Substitutions in a minibinder against a bacterial single-stranded DNA-binding protein

The site on the single-stranded DNA-binding protein of a Saprospiraceae bacterium poses a problem of mixed chemistry. Nonpolar side chains lie among charged and polar ones, spread over strands, a helix and a terminal loop. A binder has to cover the oily surface without leaving buried polar groups unpartnered.

Target sequence: MKNLFNTVQLIGHLGQKPEIFTLETGRMVARVSLATNEQYYSSSGEKVNNTSWHNLVAWDKKANFLEKYFAKGNRVLVHGRIATRQYEDKNGIKRNVTEVIVSDLMKFDKSEV

The starting binder has 71 residues and meets this surface with two helices.

Starting sequence: SEKDEALLKLYHIVSKAFQKVLLKILDKFEEKVGGLVDPIELEEQKEEIILSFGAGYIAVNKAIEEAAEKQ

Predicted structure:
């Protein structure tokens, strides 16, 4: 079931070749980072570029699509939802990670991959 | 499976078609508008076009997924 109250759209560039693997349950997952950029002028008039990094996660059919047809540096439009999960690091410290669960994506750079 | 592989190819074909059209629209928009607004505003307007265009792409993908589920 889609979560209609949790949607996000991002435009950016993939940070690496998507990495895919299959879980014991048989489900496939792909992971890749996405860089988004914002340019603006500071109060002193200097041009500033702010880069934010996002963790993209895709499941099953979308994982296959991402792995097969996308590559490092592709400029993409991503539609998905935000999910936060908690894990415990090797020191026993609980950590939060925010992920974008991909529902759709399209690349629109000129390079063929 | 053959069905899964065919579906992936269909996603790819549709994605490439949308990509081609989008890039042409953005190039034409920049050609006509690029000298009329400052560069930051131009990029913001292009981003709005991309997001609006993406809504159509998402709708087509939903239709494909629904058709595939009925088979």
């Amino acid at each position: 079931m889609k979560n209609l109250f949790n949607t996000v759209q991002l435009i950016g560039h993939l940070g690496q070749k998507p990495e895919i693997f299959t879980l014991e349950t048989g489900r496939m997952v792909a992971r890749v980072s996405l860089a988004t950029n914002e340019q603006y002028y500071s109060s002193s008039g200097e041009k500033v570029n702010n880069t934010s990094w996002h963790n993209l996660v895709a499941w099953d059919k979308k994982a296959n699509f991402l792995e097969k047809y996308f590559a490092k540096g592709n400029r993409v439009l991503v539609h998905g939802r935000i999910a936060t999960r908690q894990y415990e690091d090797k020191n026993g410290i609980k950590r939060n990670v925010t992920e974008v669960i991909v529902s759709d994506l399209m690349k629109f750079d000129k390079s063929e991959v | 499976s053959e069905k899964d592989e065919a579906l992936l190819k269909l996603y790819h074909i549709v994605s490439k078609a949308f990509q081609k059209v989008l890039l042409k629209i953005l190039d034409k928009f920049e050609e006509k508008v690029g000298g009329l607004v400052d560069p930051i505003e131009l990029e913001e307007q292009k981003e709005e076009i991309i997001l609006s265009f993406g809504a159509g792409y998402i709708a087509v993908n939903k239709a494909i997924e629904e058709a595939a589920e009925k088979q």

All structures and binding effects described here come from computation, and none is measured. Each design is compared with the parent sequence, meaning the best one up to that point. Substitutions are always in the binder, and target residues are labelled as such.

Design 1. Relative to the starting sequence, Leu23Met with Gly54Phe gives a better predicted binder. On helix 2, Gly54 only grazes target Leu77, whereas Phe54 lies across target strand residues Gln9, Leu77, Val78, His79 and Met106. On helix 1, Met23 keeps leucine's contacts with target Phe108 and Lys110. The ring plausibly fills an empty space, though neither substitution is tested alone. Both carry forward.

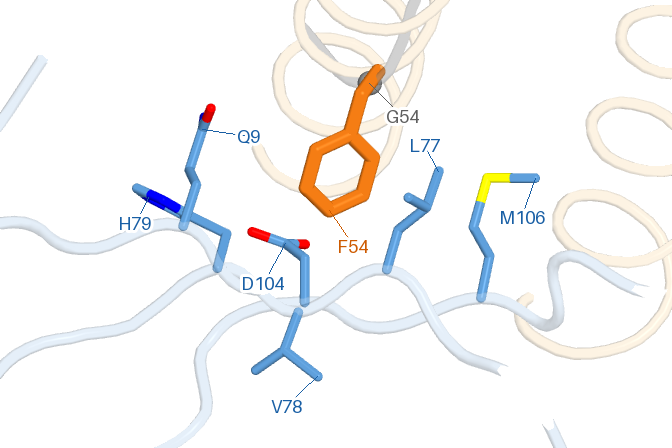
Gly54Phe beside target Gln9, Leu77, Val78, His79 and Met106, with the old residue gray, the new one orange and the target residues blue. These views use one predicted model apiece and draw its polar contacts as dashes; a bond that most other predictions lack is treated as absent in the text.

Design 2. The binder with His12Tyr, Ala55Asp and Lys62Arg is expected to bind more avidly than the parent sequence. Tyr12 rests on target Tyr69, as histidine does. Asp55 adds a hydrogen bond to target Gln9, and Arg62 gains a salt bridge to target Asp104, despite approaching the positive target Lys62. The new polar pairings may explain the improvement. All three carry forward.

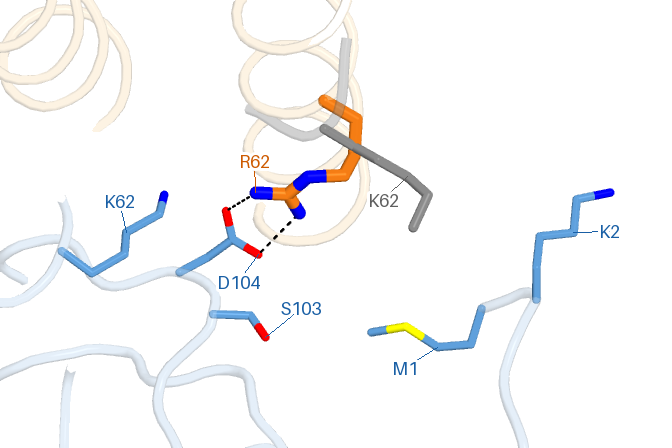
Lys62Arg with target Met1, Lys2, Lys62, Ser103 and Asp104.

Design 3. Here Gln19Asn keeps predicted binding steady. The shorter amide still touches target Lys107 and hydrogen-bonds to the backbone of target Asp109, so either length seems to reach the loop. Gln19 stays.

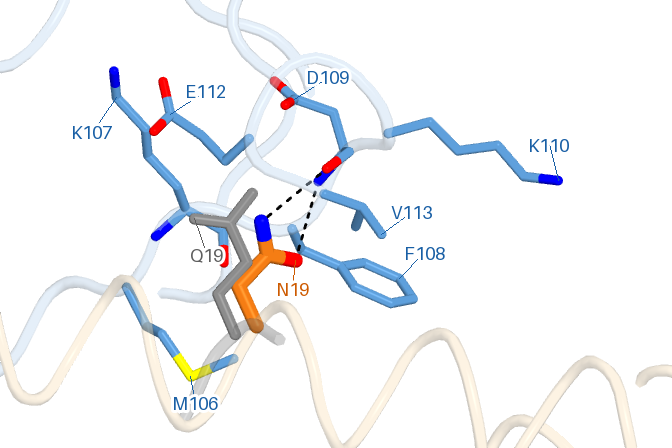
Gln19Asn beside target Lys107, Phe108 and Asp109.

Design 4. Carrying Ile58Leu and Glu65Lys, the binder is predicted to be weaker than the parent sequence. Leu58 keeps the contacts with target His79 and Asp104. Lys65 gives up glutamate's salt bridge to target Lys62, and the bridge from Arg62 to target Asp104 also disappears. Charge reversal is the likelier cause, though it is not isolated. Neither is kept.

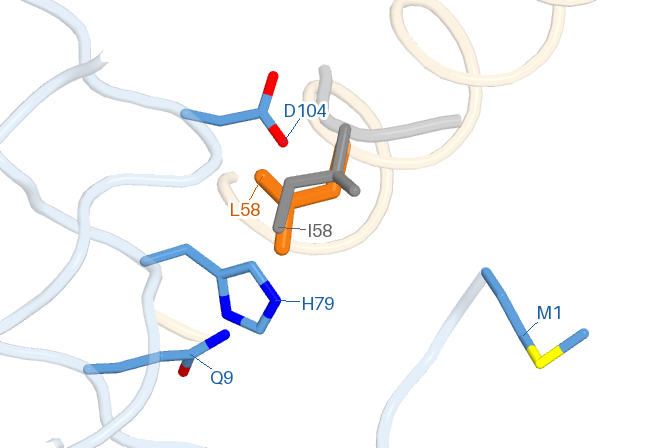
Ile58Leu near target Gln9, His79 and Asp104.

Design 5. Leu26Phe is computed to be binding-neutral. Both side chains lean on target Phe108 in the loop, where the larger ring apparently adds little. Leu26 stays.

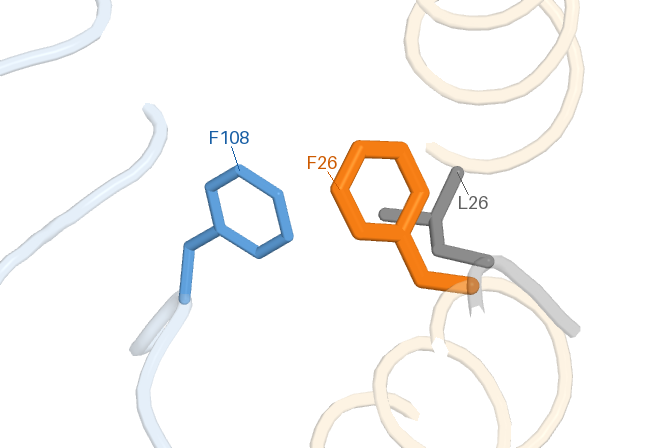
Leu26Phe beside target Phe108.

Design 6. For Lys9Leu, Tyr12Gln and Phe18Tyr, the predicted binding outlook is neutral. Position 9 loses only a glancing contact with target Tyr69. Gln12 still meets that tyrosine, and Tyr18 still covers target Met106, suggesting that these helix 1 contacts tolerate some change in polarity. None is adopted.

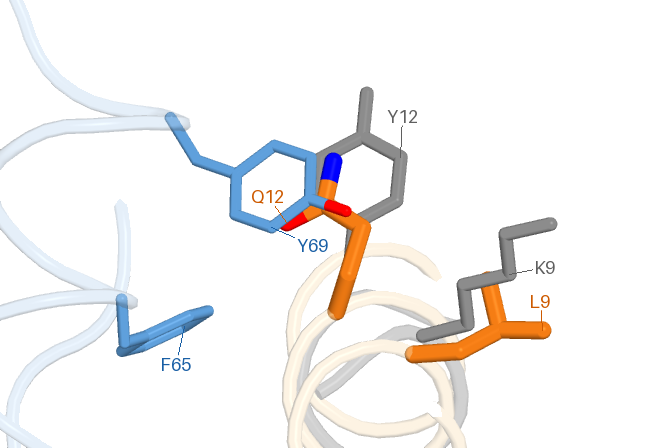
Tyr12Gln and Lys9Leu with target Phe65 and Tyr69.

Design 7. Relative to the parent sequence, Leu26Phe with Tyr57Ile gives a far poorer predicted binder. Tyr57 lies against target Leu105 and Met106 and hydrogen-bonds to the backbone of the former. Isoleucine, with neither ring nor hydroxyl, reaches only target Met106. Since Leu26Phe alone is neutral, Tyr57Ile probably causes the loss. Both are dropped.

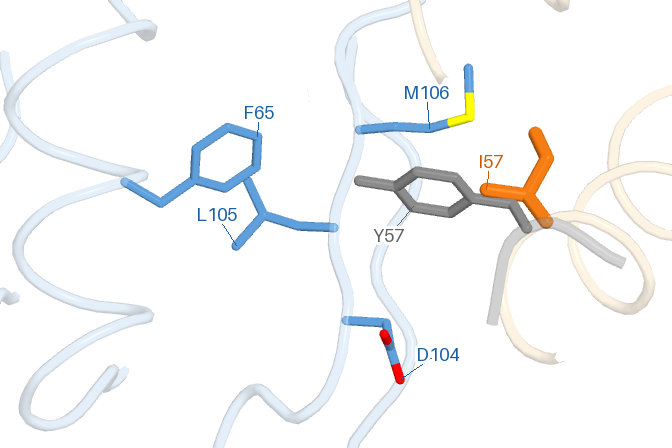
Tyr57Ile among target Phe65, Asp104, Leu105 and Met106.

Design 8. The binder with Ser15Leu is expected to bind less avidly than the parent sequence. Serine just brushes target Phe65 and Met106, while leucine presses on both and on target Phe70. Meanwhile Leu8 leaves target Tyr69 and Phe54 leaves target Gln9. The branched side chain may gain its contacts by shifting the rest of the interface. Ser15 stays.

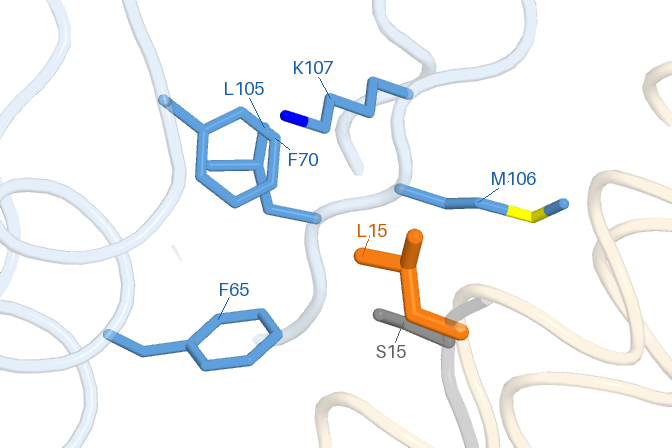
Ser15Leu facing target Phe65, Phe70 and Met106.

Design 9. Here Ser15Tyr sharply lowers predicted binding. The ring engages target Phe65, Phe70 and Met106, and the residue hydrogen-bonds to the backbone of target Lys107. However, Leu7 loses target Lys61, and Leu8 loses target Asn64 and Tyr69. A rigid ring seems to pry the start of helix 1 off the target helix. Ser15 again stays.

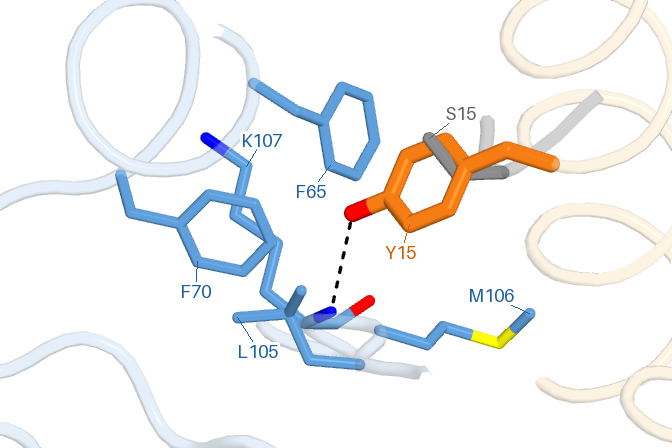
Ser15Tyr facing target Phe65, Phe70, Met106 and Lys107.

Design 10. Carrying Phe54Gly and Arg62Lys, the binder is modelled as much weaker than the parent sequence. Glycine uncovers the strand surface around target Leu77, and lysine fails to reproduce arginine's salt bridge to target Asp104. Lost packing and lost charge pairing may both contribute. Neither reversion is kept.

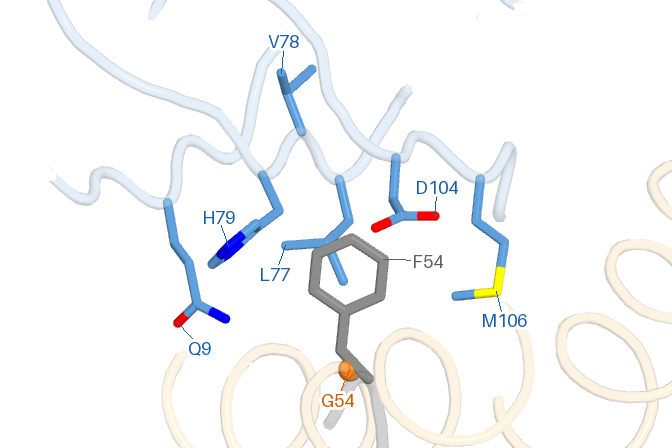
Phe54Gly over target Leu77, Val78, His79 and Met106.

Design 11. Together, Tyr11Val, Phe54Tyr and Glu65His are a large loss for predicted binding. In the parent sequence, Tyr11 meets target Phe65, Phe54 covers the strands, and Glu65 pairs with target Lys62. The variant cannot be placed reliably on the target, so its contacts cannot explain the result. All three are dropped.

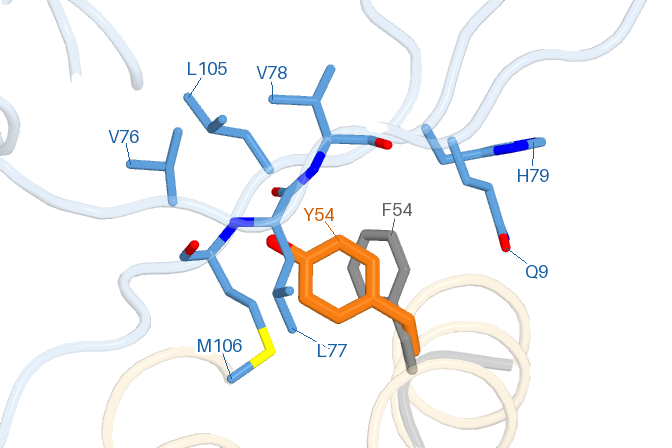
Phe54Tyr, overlaid on the pose of the parent sequence, with target Leu77, Val78, His79 and Met106.

Design 12. For Tyr12His with Phe54Gly, the predicted binding outlook is negative. His12 keeps the contact with target Tyr69, but Gly54 scarcely reaches target Leu77, and Leu26 loses target Phe108. As in design 10, the missing ring is a likely contributor. The parent sequence stands.

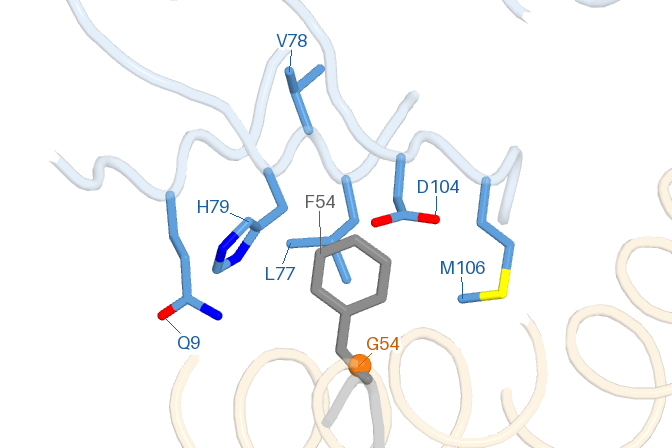
Phe54Gly with target Gln9, Leu77, His79 and Met106.

Design 13. Relative to the parent sequence, Leu8Glu, Lys16Glu and Asp55Arg give a much poorer predicted binder. Glu8 trades packing against target Phe65 and Tyr69 for a hydrogen bond to target Asn64 and a salt bridge to target Lys68. Glu16 loses a faint contact with target Ser111, and Arg55 loses the hydrogen bond to target Gln9. Phe18 and Phe54 also leave target Met106. The new polar contacts apparently cannot offset these losses, though no single substitution can be blamed. None is kept.

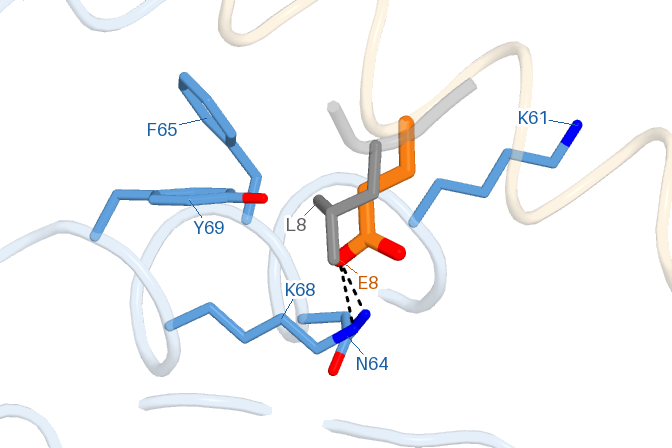
Leu8Glu beside target Asn64, Phe65, Lys68 and Tyr69.

Design 14. The binder with Ile50Ala is expected to bind far more avidly than the parent sequence. Alanine on helix 2 still touches target Leu77 and Phe108, so local contacts do not explain the gain. Elsewhere, Tyr12 reaches target Val113, Lys16 hydrogen-bonds to the backbone of target Ser111, and Ile40 meets target Gln39. Less bulk may let the binder settle more comfortably against the target. Ala50 carries forward.

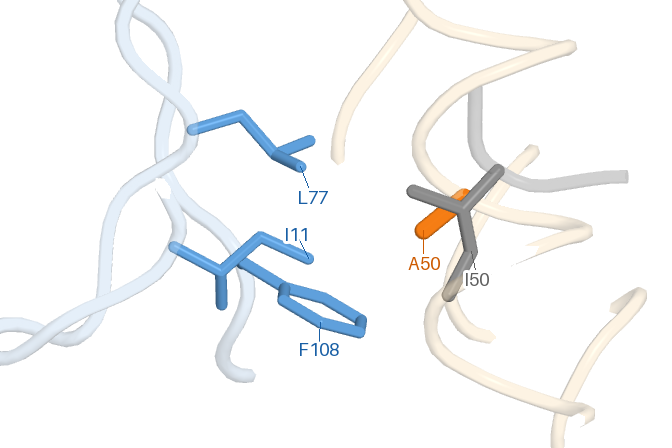
Ile50Ala with target Ile11, Leu77 and Phe108.

Design 15. Here Tyr11Leu keeps computed binding steady. Tyrosine lies against target Lys62 and Phe65, whereas leucine only skims the latter, and Leu7 also loses target Lys61. That packing appears dispensable in this parent sequence. Tyr11 stays.

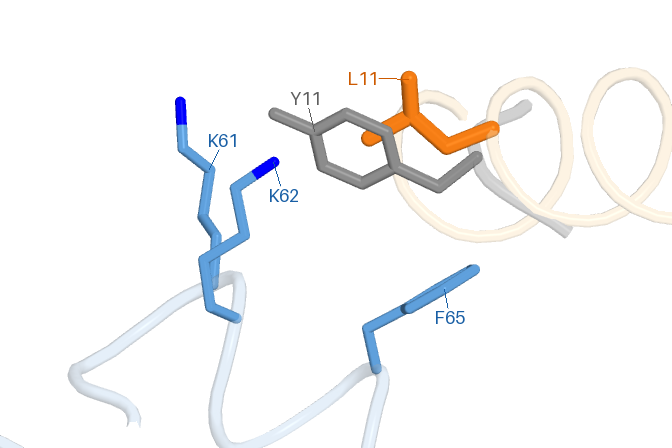
Tyr11Leu near target Lys61, Lys62 and Phe65.

Design 16. Carrying Leu7His, the binder is predicted to be about as strong as the parent sequence. Histidine largely gives up leucine's contact with target Lys61, suggesting that this edge of the interface contributes little. Leu7 stays.

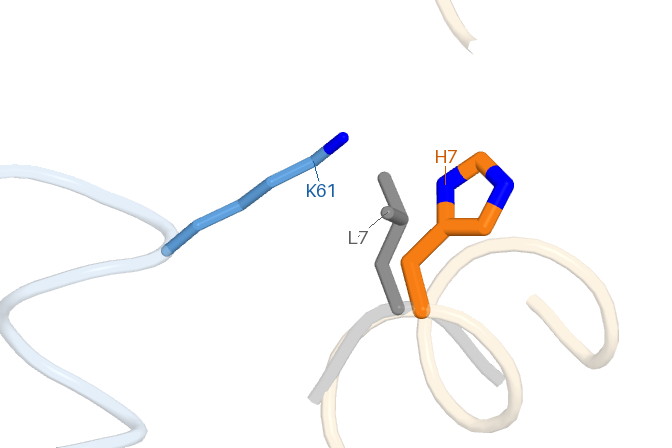
Leu7His beside target Lys61.

Design 17. Ile58Val is modelled as binding-neutral. Valine is one carbon smaller but still meets target His79 and Asp104, so the extra carbon seems unnecessary. Ile58 stays.

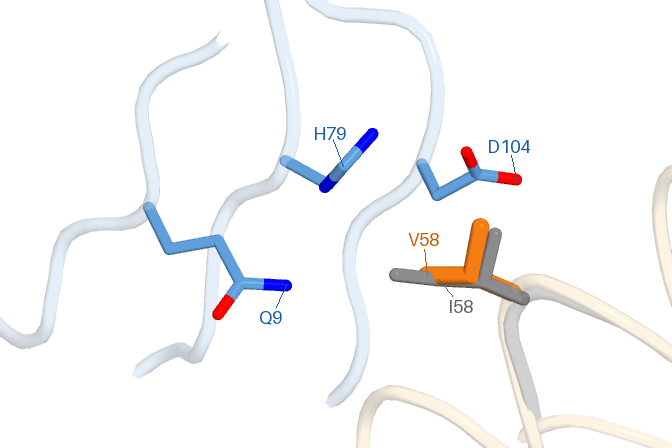
Ile58Val near target Gln9, His79 and Asp104.

Design 18. For Leu8Glu, Tyr11Leu and Ser15Met, the predicted binding outlook is neutral. Glu8 leaves target Phe65 but forms a salt bridge to target Lys68 and a hydrogen bond to target Tyr69. Leu11 again loses most of tyrosine's contact. Met15 extends to target Phe65, Phe70, Met106 and Lys107. Flexible methionine may fit where leucine and tyrosine do not, or gains and losses may cancel, and the parent sequence also differs from that of designs 8 and 9. None is adopted.

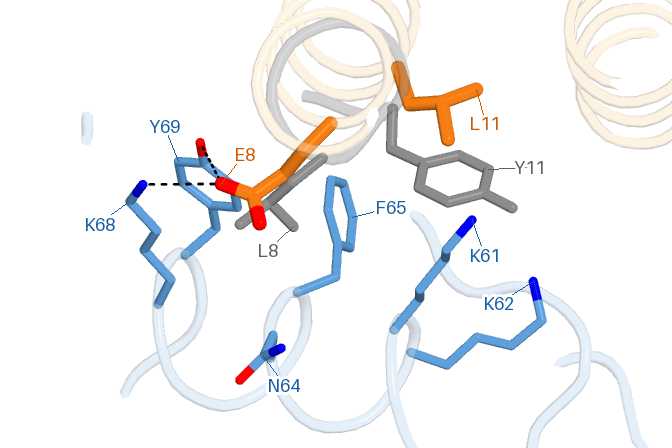
Leu8Glu and Tyr11Leu with target Lys62, Phe65, Lys68 and Tyr69.

The best sequence overall is design 14, which carries His12Tyr, Leu23Met, Ile50Ala, Gly54Phe, Ala55Asp and Lys62Arg. It is predicted to bind far better than the starting sequence, and its interface is modelled with confidence.

Final sequence: SEKDEALLKLYYIVSKAFQKVLMKILDKFEEKVGGLVDPIELEEQKEEIALSFFDGYIAVNRAIEEAAEKQ

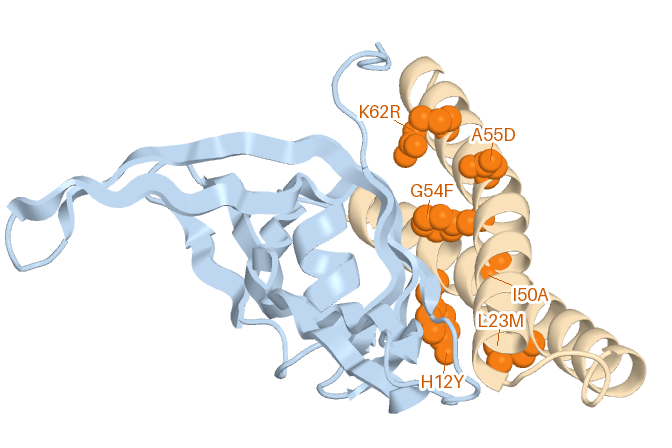
The whole final complex, with the target pale blue, the binder pale orange and the side chains that differ from the start shown as orange spheres.

For this target, the predictions favor an interface anchored by helix 2: phenylalanine at 54 over target Leu77, His79 and Met106, tyrosine at 57 bonded to the backbone of target Leu105, and a small alanine at 50. Around this core they favor Asp55, Arg62 and Glu65, paired with target Gln9, Asp104 and Lys62 respectively. Of these preferences, only Ala50 rests on a single-substitution comparison.

Helix 1 covers the target helix and loop and is more permissive, accepting the alternatives in the neutral designs at positions 7, 11, 12, 18, 19 and 26. The predictions argue against glycine at 54, isoleucine at 50 or 57, and leucine or tyrosine at 15, and less certainly against charge reversal at 55 or 65. They favor added bulk only where it fills space without unseating the rest of the binder.